Interviewer: Which surface does this nanobody cover on its target, a VOC family protein from Planctomycetia?

The target sequence is: MKKFAHYGAVSAEKKEGMFYLDSIKCWATDPSQDPNMIEYLYFEPDSPMIDLPVAKGGHIAYLVDDIDAKCADKKCFWPPMNVVPNIRIAFFTDENGVVTEYCQID

The starting nanobody is: QVQLQESGGGLVQAGGSLRLSCAASGTSLHYATVGWYRQAPGKERELVAGIKWNDRTKYADSVKSRFTISRDNAKNTVYLQMNSLKPEDTAVYYCAAFVGLFGRKLYWGQGTQVTVSS

A model of the two together, with the target as the first chain:
């Protein structure tokens, strides 16, 4: 199963109410609080993602029920890994050049 | 400010039906796991039905086949259709939701009384 999750946008600055994602050194808003389901991301300069496509431009994210299976035929520049204990994420560029996230919520 | 508002409770004769609604404000239920719980006088609160982001459902054995949980994303609302009601179903029914993406939080509604007379 694959379901639209959110749009991700890179923010030039940290915003009030952002949640810190320690493993990727990134501050993120909660897209469920946004009327357009937009997630804003501020990457710290030493983020492990800082030089990856997801830190340079926007991305589209999907919820998936089996991230390992869904990523098996993808060239993920970020393989399926926990960002918080109950959520794994992966990033790849799709066949049309769109930066894409798969997100599994346990 | 996140709020869950239950509605649809009331008095009904045994064998009757009710539909409970849980409408969320201040957040989208898009990522949410939502459950209906009930508490009868002198008893512990128990899970009645649950629904995940992917519409997978689960039910307590005592209500299986009689109750149906569903969601309407356009209305940001979760429903509990209760059919073939029994006096044993009399309780306060509560909606509970884990909402948000990374900083998930549990919220409870105020409860709605369901009374099934024999």
């Amino acid at each position: 199963m694959k379901k639209f999750a959110h749009y991700g946008a890179v923010s030039a600055e940290k915003k009030e109410g952002m949640f810190y994602l320690d493993s990727i050194k990134c501050w993120a808003t909660d897209p469920s609080q946004d009327p357009n389901m937009i997630e804003y991301l501020y990457f710290e300069p030493d983020s492990p993602m800082i030089d990856l496509p997801v830190a340079k431009g926007g991305h589209i994210a999907y919820l998936v029920d089996d991230i390992d299976a869904k990523c098996a035929d993808k060239k993920c520049f970020w393989p399926p890994m926990n960002v918080v204990p109950n959520i794994r994420i992966a990033f790849f560029t799709d066949e049309n050049g769109v930066v894409t996230e798969y997100c599994q919520i346990d | 400010q996140v709020q869950l508002q239950e509605s649809g409770g009331g008095l009904v004769q045994a064998g009757g039906s009710l539909r409970l609604s849980c409408a969320a404000s201040g957040t989208s239920l898009h990522y949410a796991t939502v459950g209906w719980y009930r508490q009868a006088p002198g008893k512990e609160r128990e899970l009645v039905a649950g629904i995940k982001w992917n519409d997978r459902t689960k039910y307590a054995d005592s209500v299986k086949s009689r109750f149906t949980i569903s969601r309407d994303n356009a209305k940001n609302t979760v429903y509990l259709q209760m059919n073939s009601l029994k006096p044993e179903d009399t309780a306060v029914y509560y909606c509970a939701a884990f909402v948000g993406l990374f900083g998930r939080k549990l919220y409870w509604g105020q409860g709605t009384q369901v009374t099934v007379s024999s």

Designer: It covers several strands and a short helix, target P31 to Q33. The binder's CDR1 loop lies against that helix and target A5, M37 and L63. CDR2 meets target K3 and L63 to D65, while CDR3 reaches target D30 and a hydrophobic patch of F19, L21, A28, V83 and I87. Numbering is sequential along each chain, not by an antibody scheme. All structures and outcomes here are computed, not measured.

Interviewer: Each candidate is compared with the incumbent, the best design so far. What does S28->T do in CDR1?

Designer: It ranks worse than the starting design. Threonine keeps serine's backbone hydrogen bond with target S32 and also reaches M37. However, binder Y31 loses its hydrogen bond to target H6, and binder F102 leaves target A28. The branched side chain may shift the binder enough to disturb contacts elsewhere.

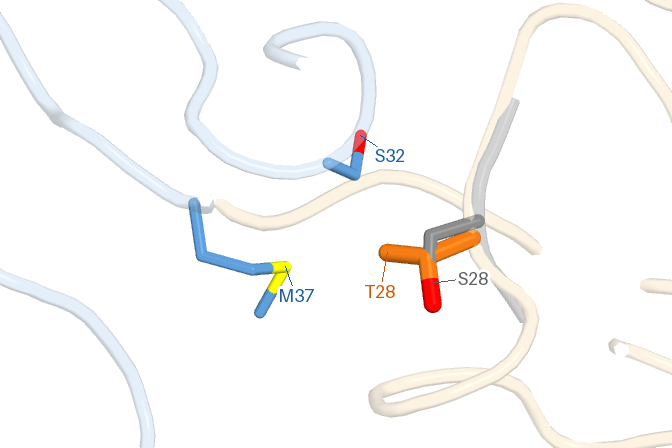
S28->T beside target S32 and M37, with the old side chain gray, the new one orange and target residues blue. Only one of the repeated predictions is pictured each time, with dashes for its possible hydrogen bonds; only those that persist from model to model count as bonds in the text.

Interviewer: What about F102->W in CDR3?

Designer: Predicted binding is stronger, and this candidate becomes the incumbent. Tryptophan gives up target A28 but stays against F19, L21, V83 and I87, adding a hydrogen bond to target E39 and one from its backbone to D30. The backbone of binder G103 also bonds to target D30, and binder L101 reaches target I105. The indole plausibly suits this patch because it offers both a broad nonpolar face and an NH donor, which phenylalanine lacks.

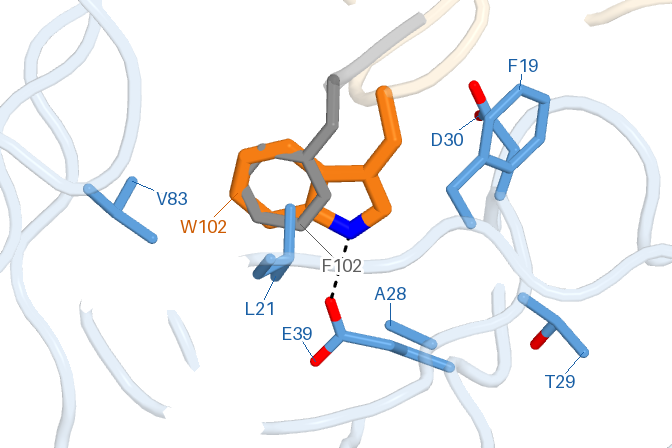
F102->W among target F19, L21, A28, D30, E39 and V83.

Interviewer: How does Y31->K fare in CDR1?

Designer: It is predicted to be severely damaging. Tyrosine nestles among target A5, P31, S32, M37, L63 and I105, hydrogen bonding to H6 and the A5 backbone. Lysine retains only the A5 bond and the L63 contact. Binder S28 also lets go of target S32, and binder T27 loses its bond to target Q33. A flexible, charged chain seems a poor substitute for a ring in this largely nonpolar pocket.

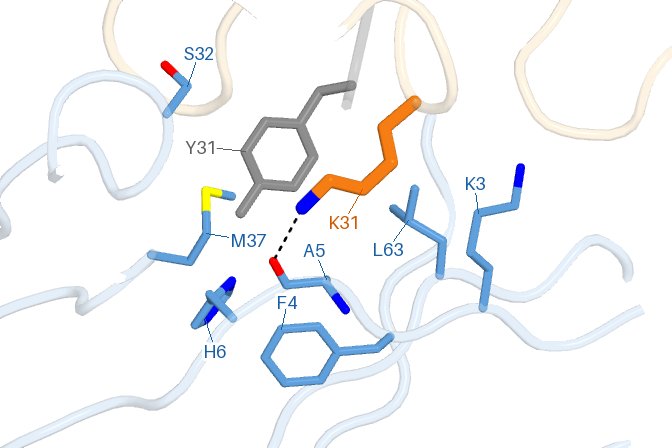
Y31->K with target A5, H6, S32, M37 and L63.

Interviewer: And L101->E in CDR3?

Designer: That ranks far worse. The backbone bond to target D30 survives, but leucine's contacts with target P31 and I105 disappear. The new carboxylate sits near the target's own E39 and E101, so charge repulsion probably compounds the lost hydrophobic contact.

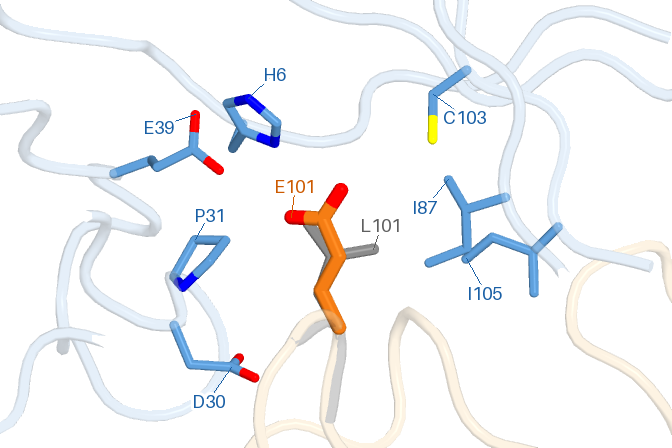
Binder L101->E near target D30, P31, E39 and I105.

Interviewer: Suppose Y31->F comes together with N54->I in CDR2?

Designer: The pair is computed to be unfavorable. Phenylalanine fills the same pocket as tyrosine but, lacking the hydroxyl, makes no hydrogen bond to target H6 or A5. Isoleucine rests against target M1, which asparagine only grazes, and binder W53 loses contact with target D65. The missing hydroxyl is a plausible cause, though the replacements cannot be separated here.

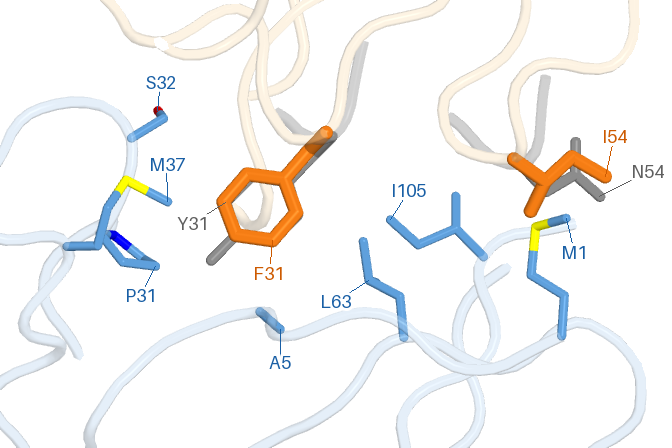
Y31->F and N54->I with target M1, A5, P31, M37 and L63.

Interviewer: What happens with H30->V in CDR1?

Designer: It is predicted to be beneficial and joins W102 in the incumbent. Histidine bonds to the backbone of target F4 and touches A5 and M37, whereas valine keeps only M37. Meanwhile, binder S28 gains contact with target M37, and binder D55 forms a salt bridge with target K3. A compact nonpolar residue may sit more comfortably beside methionine and let its neighbors settle, even while touching less itself.

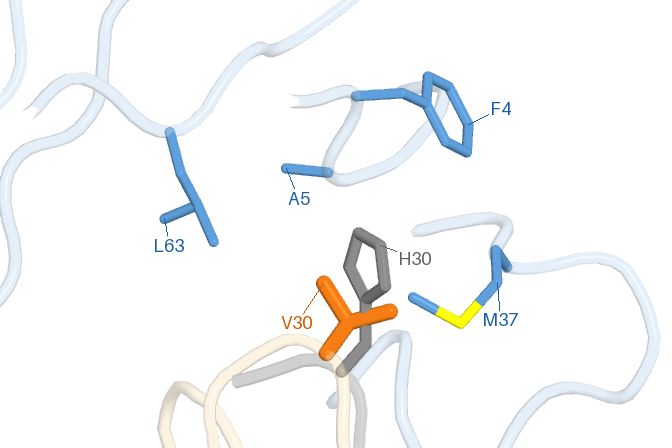
H30->V beside target F4, A5, M37 and L63.

Interviewer: How about Y31->F paired with R56->D in CDR2?

Designer: Predicted binding is weaker. The ring again keeps its nonpolar contacts and loses the hydrogen bonds to target A5 and H6. Arginine only brushes target D65, and aspartate makes no lasting contact. The clearer loss is at binder position 31, although the charge reversal could contribute.

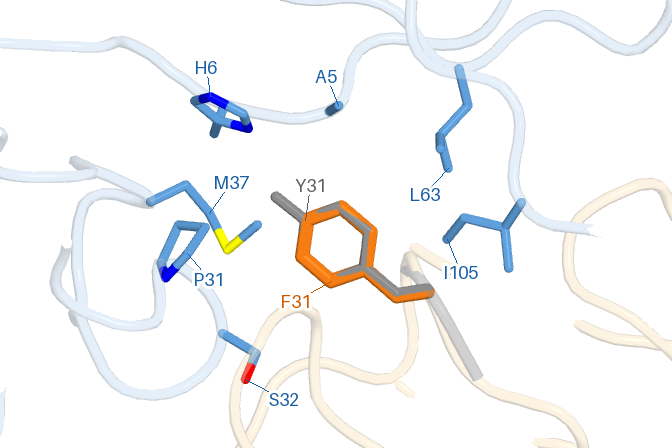
Y31->F among target A5, H6, P31, M37, L63 and I105.

Interviewer: And Y31->F with N54->D?

Designer: This also ranks worse. Aspartate stays at the margin, just reaching target M1, and phenylalanine lacks the same hydrogen bonds. Y31->F never appears alone, but its decline with three different partners suggests that the tyrosine hydroxyl matters.

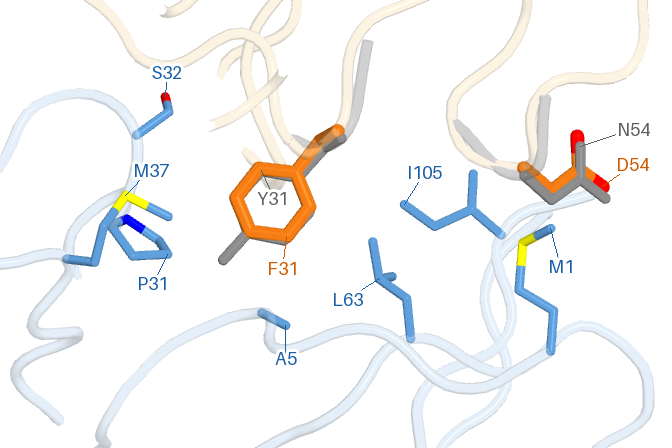
Y31->F and N54->D with target M1, A5, P31, M37 and L63.

Interviewer: What does D55->G do in CDR2?

Designer: It is predicted to be neutral, so the incumbent keeps D55. Glycine removes the salt bridge with target K3, and binder Y31 loses its bond to the target A5 backbone. Neither appears essential. Salt bridges often yield little because water already stabilizes the separate charges, and the tyrosine hydroxyl may matter more for its bond to target H6.

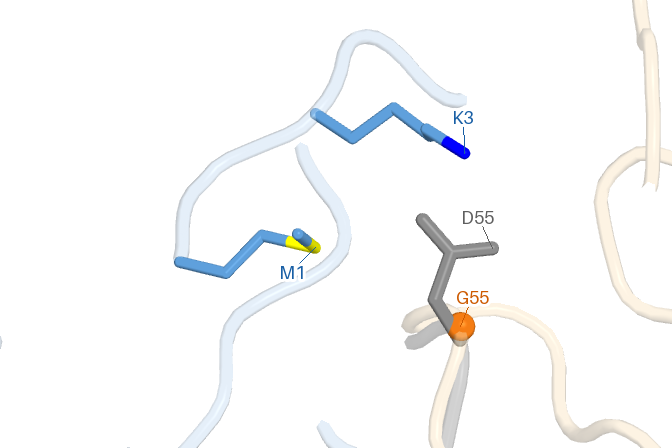
D55->G near target M1 and K3.

Interviewer: And F98->K in CDR3?

Designer: The replacement is predicted to be tolerated, ranking about the same, and is not carried forward. Neither side chain has a persistent contact with the target, which probably explains why such different chemistry has so little effect.

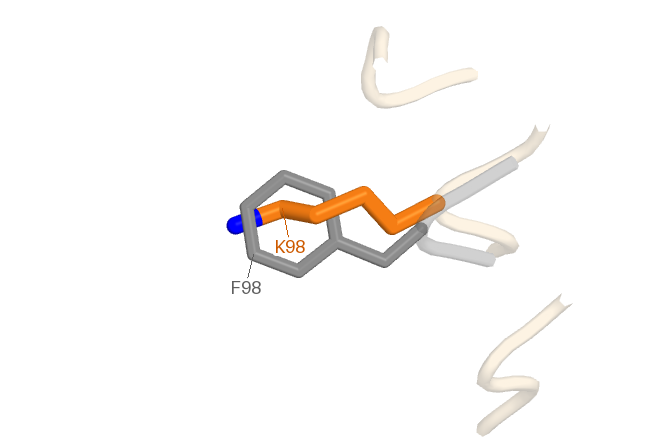
F98->K, with no target residue close enough to be drawn.

Interviewer: What comes of V99->G with G103->P, both in CDR3?

Designer: Together they are predicted to be advantageous, and both enter the incumbent. Binder position 99 has no stable target contact either way. Proline trades glycine's backbone bond to target D30 for contact with F19. Binder W102 also loses its bond to target D30 but picks up A28, and binder R104 gains target I105. Proline may stiffen the loop and extend its nonpolar face while glycine eases the bend, but neither can be credited alone.

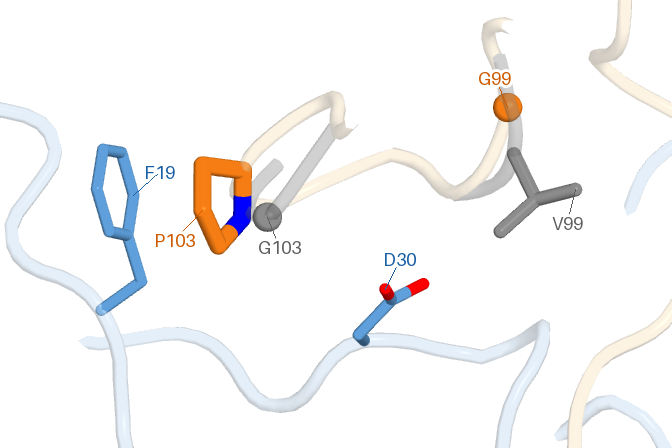
G103->P and V99->G with target F19 and D30.

Interviewer: Back in CDR1, how do G26->L and Y31->V fare?

Designer: The combination is computed to be unfavorable. Leucine, like glycine, only skims target S32 and Q33. Valine reaches target L63 and I105 but loses the rest of tyrosine's contacts, including its hydrogen bonds. Binder T27 loses its bond to target S32, and binder V30 leaves target M37. Valine is probably too short for the pocket, though its effect is not isolated.

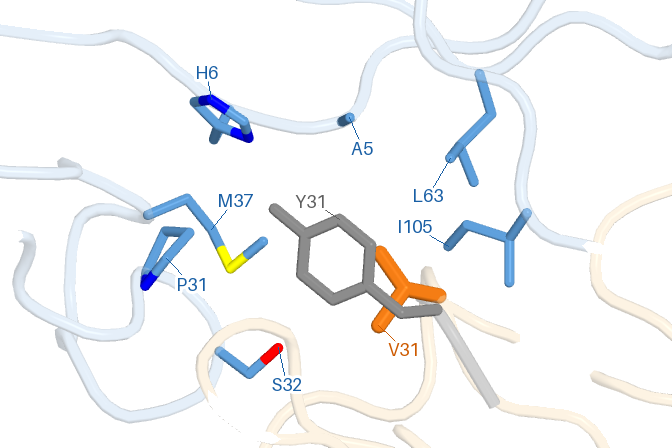
Y31->V among target A5, H6, P31, M37, L63 and I105.

Interviewer: What about G100->Y with R104->S in CDR3?

Designer: Predicted binding is far weaker. Glycine lies lightly by target D30 and S32, whereas the new tyrosine bonds to target H6 and S32 and presses against A5, P31, M37, L63 and I105. That is the pocket binder Y31 uses, and binder T27 and S28 lose their hold on target S32. Serine exchanges arginine's contacts with target I87 and I105 for a hydrogen bond to N86. The added ring may crowd CDR1 out of position, and losing arginine may add to the cost.

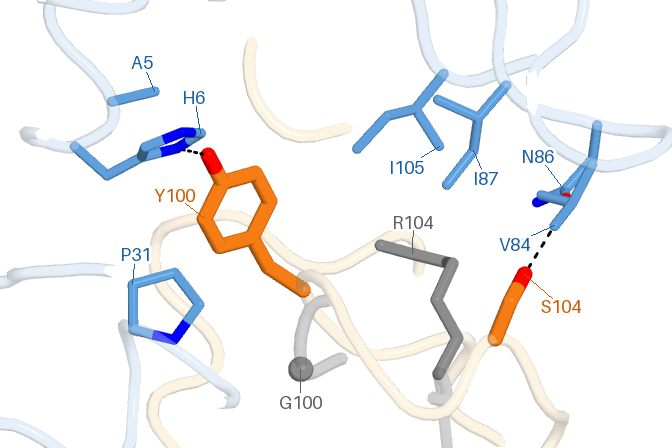
G100->Y and R104->S with target A5, H6, P31, N86, I87 and I105.

Interviewer: And R104->D alone?

Designer: It ranks worse. Arginine lies along target I87 and I105, while aspartate only just reaches N86. Binder W53 gains a bond to the target I105 backbone, evidently without compensating. Arginine's long hydrocarbon stem probably covers those isoleucines in a way that a short carboxylate cannot.

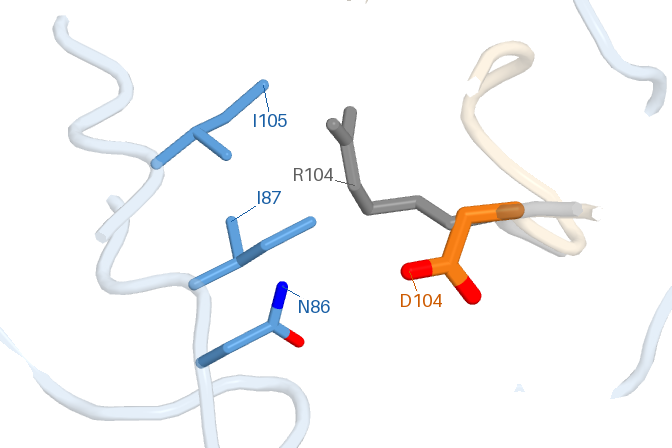
R104->D beside target N86, I87 and I105.

Interviewer: How does the candidate with N54->T and L101->S do?

Designer: It is predicted to be strongly deleterious. The binder cannot be placed reliably, so its new contacts are unknown. In the incumbent, binder N54 is peripheral, whereas L101 leans on target P31 and bonds through its backbone to D30. That makes losing leucine the likelier cause, though an unproven one.

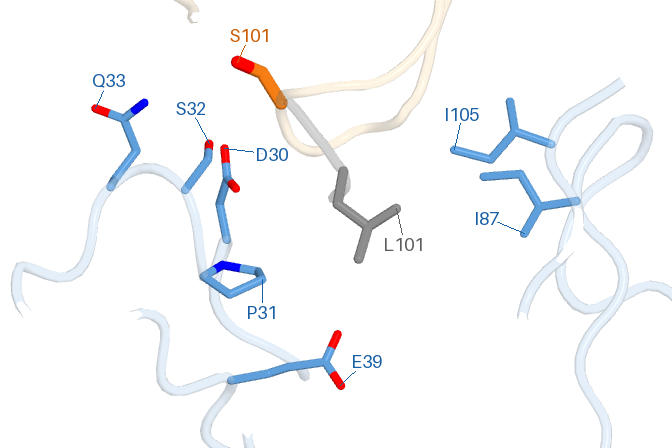
L101->S with target D30, P31, E39, I87 and I105.

Interviewer: What of L101->Y with Y107->G, also in CDR3?

Designer: This ranks far worse too. The modelled arrangement is again too uncertain for contacts to explain the result. Binder Y107 has only a glancing contact with target Q33 in the incumbent, but it could support the loop, and tyrosine may be too bulky for leucine's place.

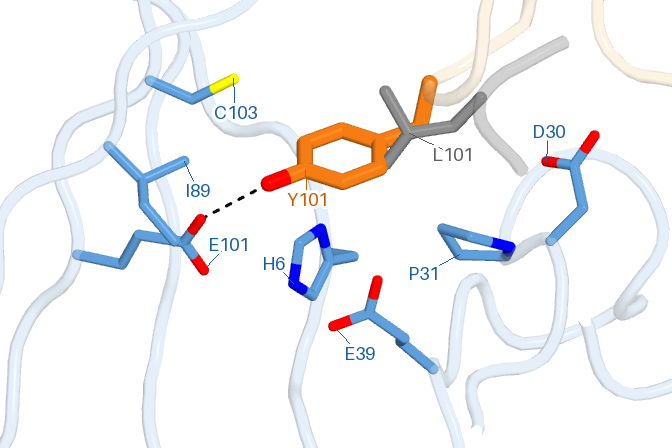
Binder L101->Y with target H6, D30, P31, E39 and E101.

Interviewer: And G100->L by itself?

Designer: It is computed to be highly unfavorable. Leucine settles against target Q33 in place of glycine's faint contacts with D30 and S32, which hardly explains so large a drop. Taken with the tyrosine candidate, it suggests that this position needs glycine's small size or backbone freedom.

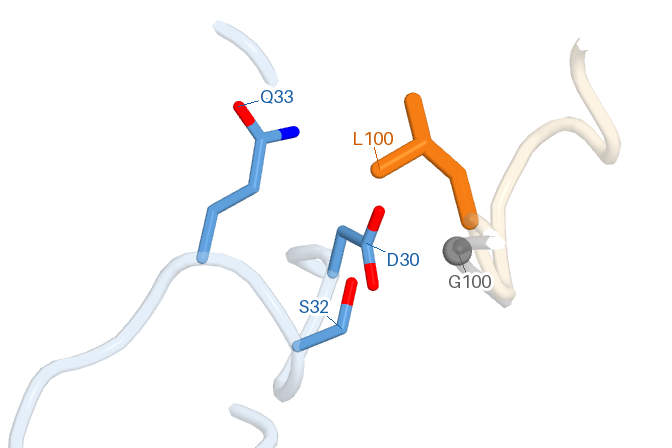
G100->L near target D30, S32 and Q33.

Interviewer: Which design ranks best overall?

Designer: The one carrying H30->V, V99->G, F102->W and G103->P. It ranks far better than the start, and its interface is predicted with confidence.

Its sequence is: QVQLQESGGGLVQAGGSLRLSCAASGTSLVYATVGWYRQAPGKERELVAGIKWNDRTKYADSVKSRFTISRDNAKNTVYLQMNSLKPEDTAVYYCAAFGGLWPRKLYWGQGTQVTVSS

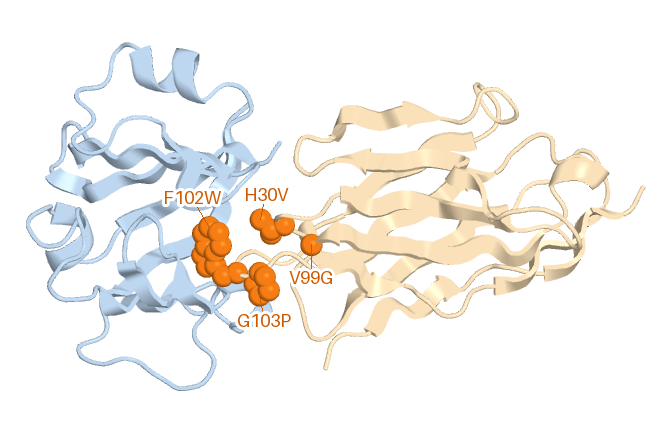
The final complex, with the target pale blue, the binder pale orange and side chains that differ from the start as orange spheres.

Interviewer: So what does this target want from a binder?

Designer: The predictions favor aromatic anchors that can also hydrogen bond: binder Y31 in the pocket beside target H6, and binder W102 on the hydrophobic patch beside target E39. Around them, they favor a compact V30 against target M37, leucine at binder 101 against target P31, and the long R104 side chain across target I87 and I105. In CDR3 they also prefer glycine at 100, and G99 with P103 as a pair. Binder T27 and S28 hold target S32, and binder W53 covers target K3 and L63 to D65, though T27 and W53 are never varied. Binder positions 55 and 98 each tolerate the replacement tried.

The predictions argue against branching at binder 28, losing the ring or hydroxyl at 31, adding bulk at 100 and shortening 104. They also disfavor every candidate that replaces binder L101, including the one that puts a negative charge near the target's glutamates.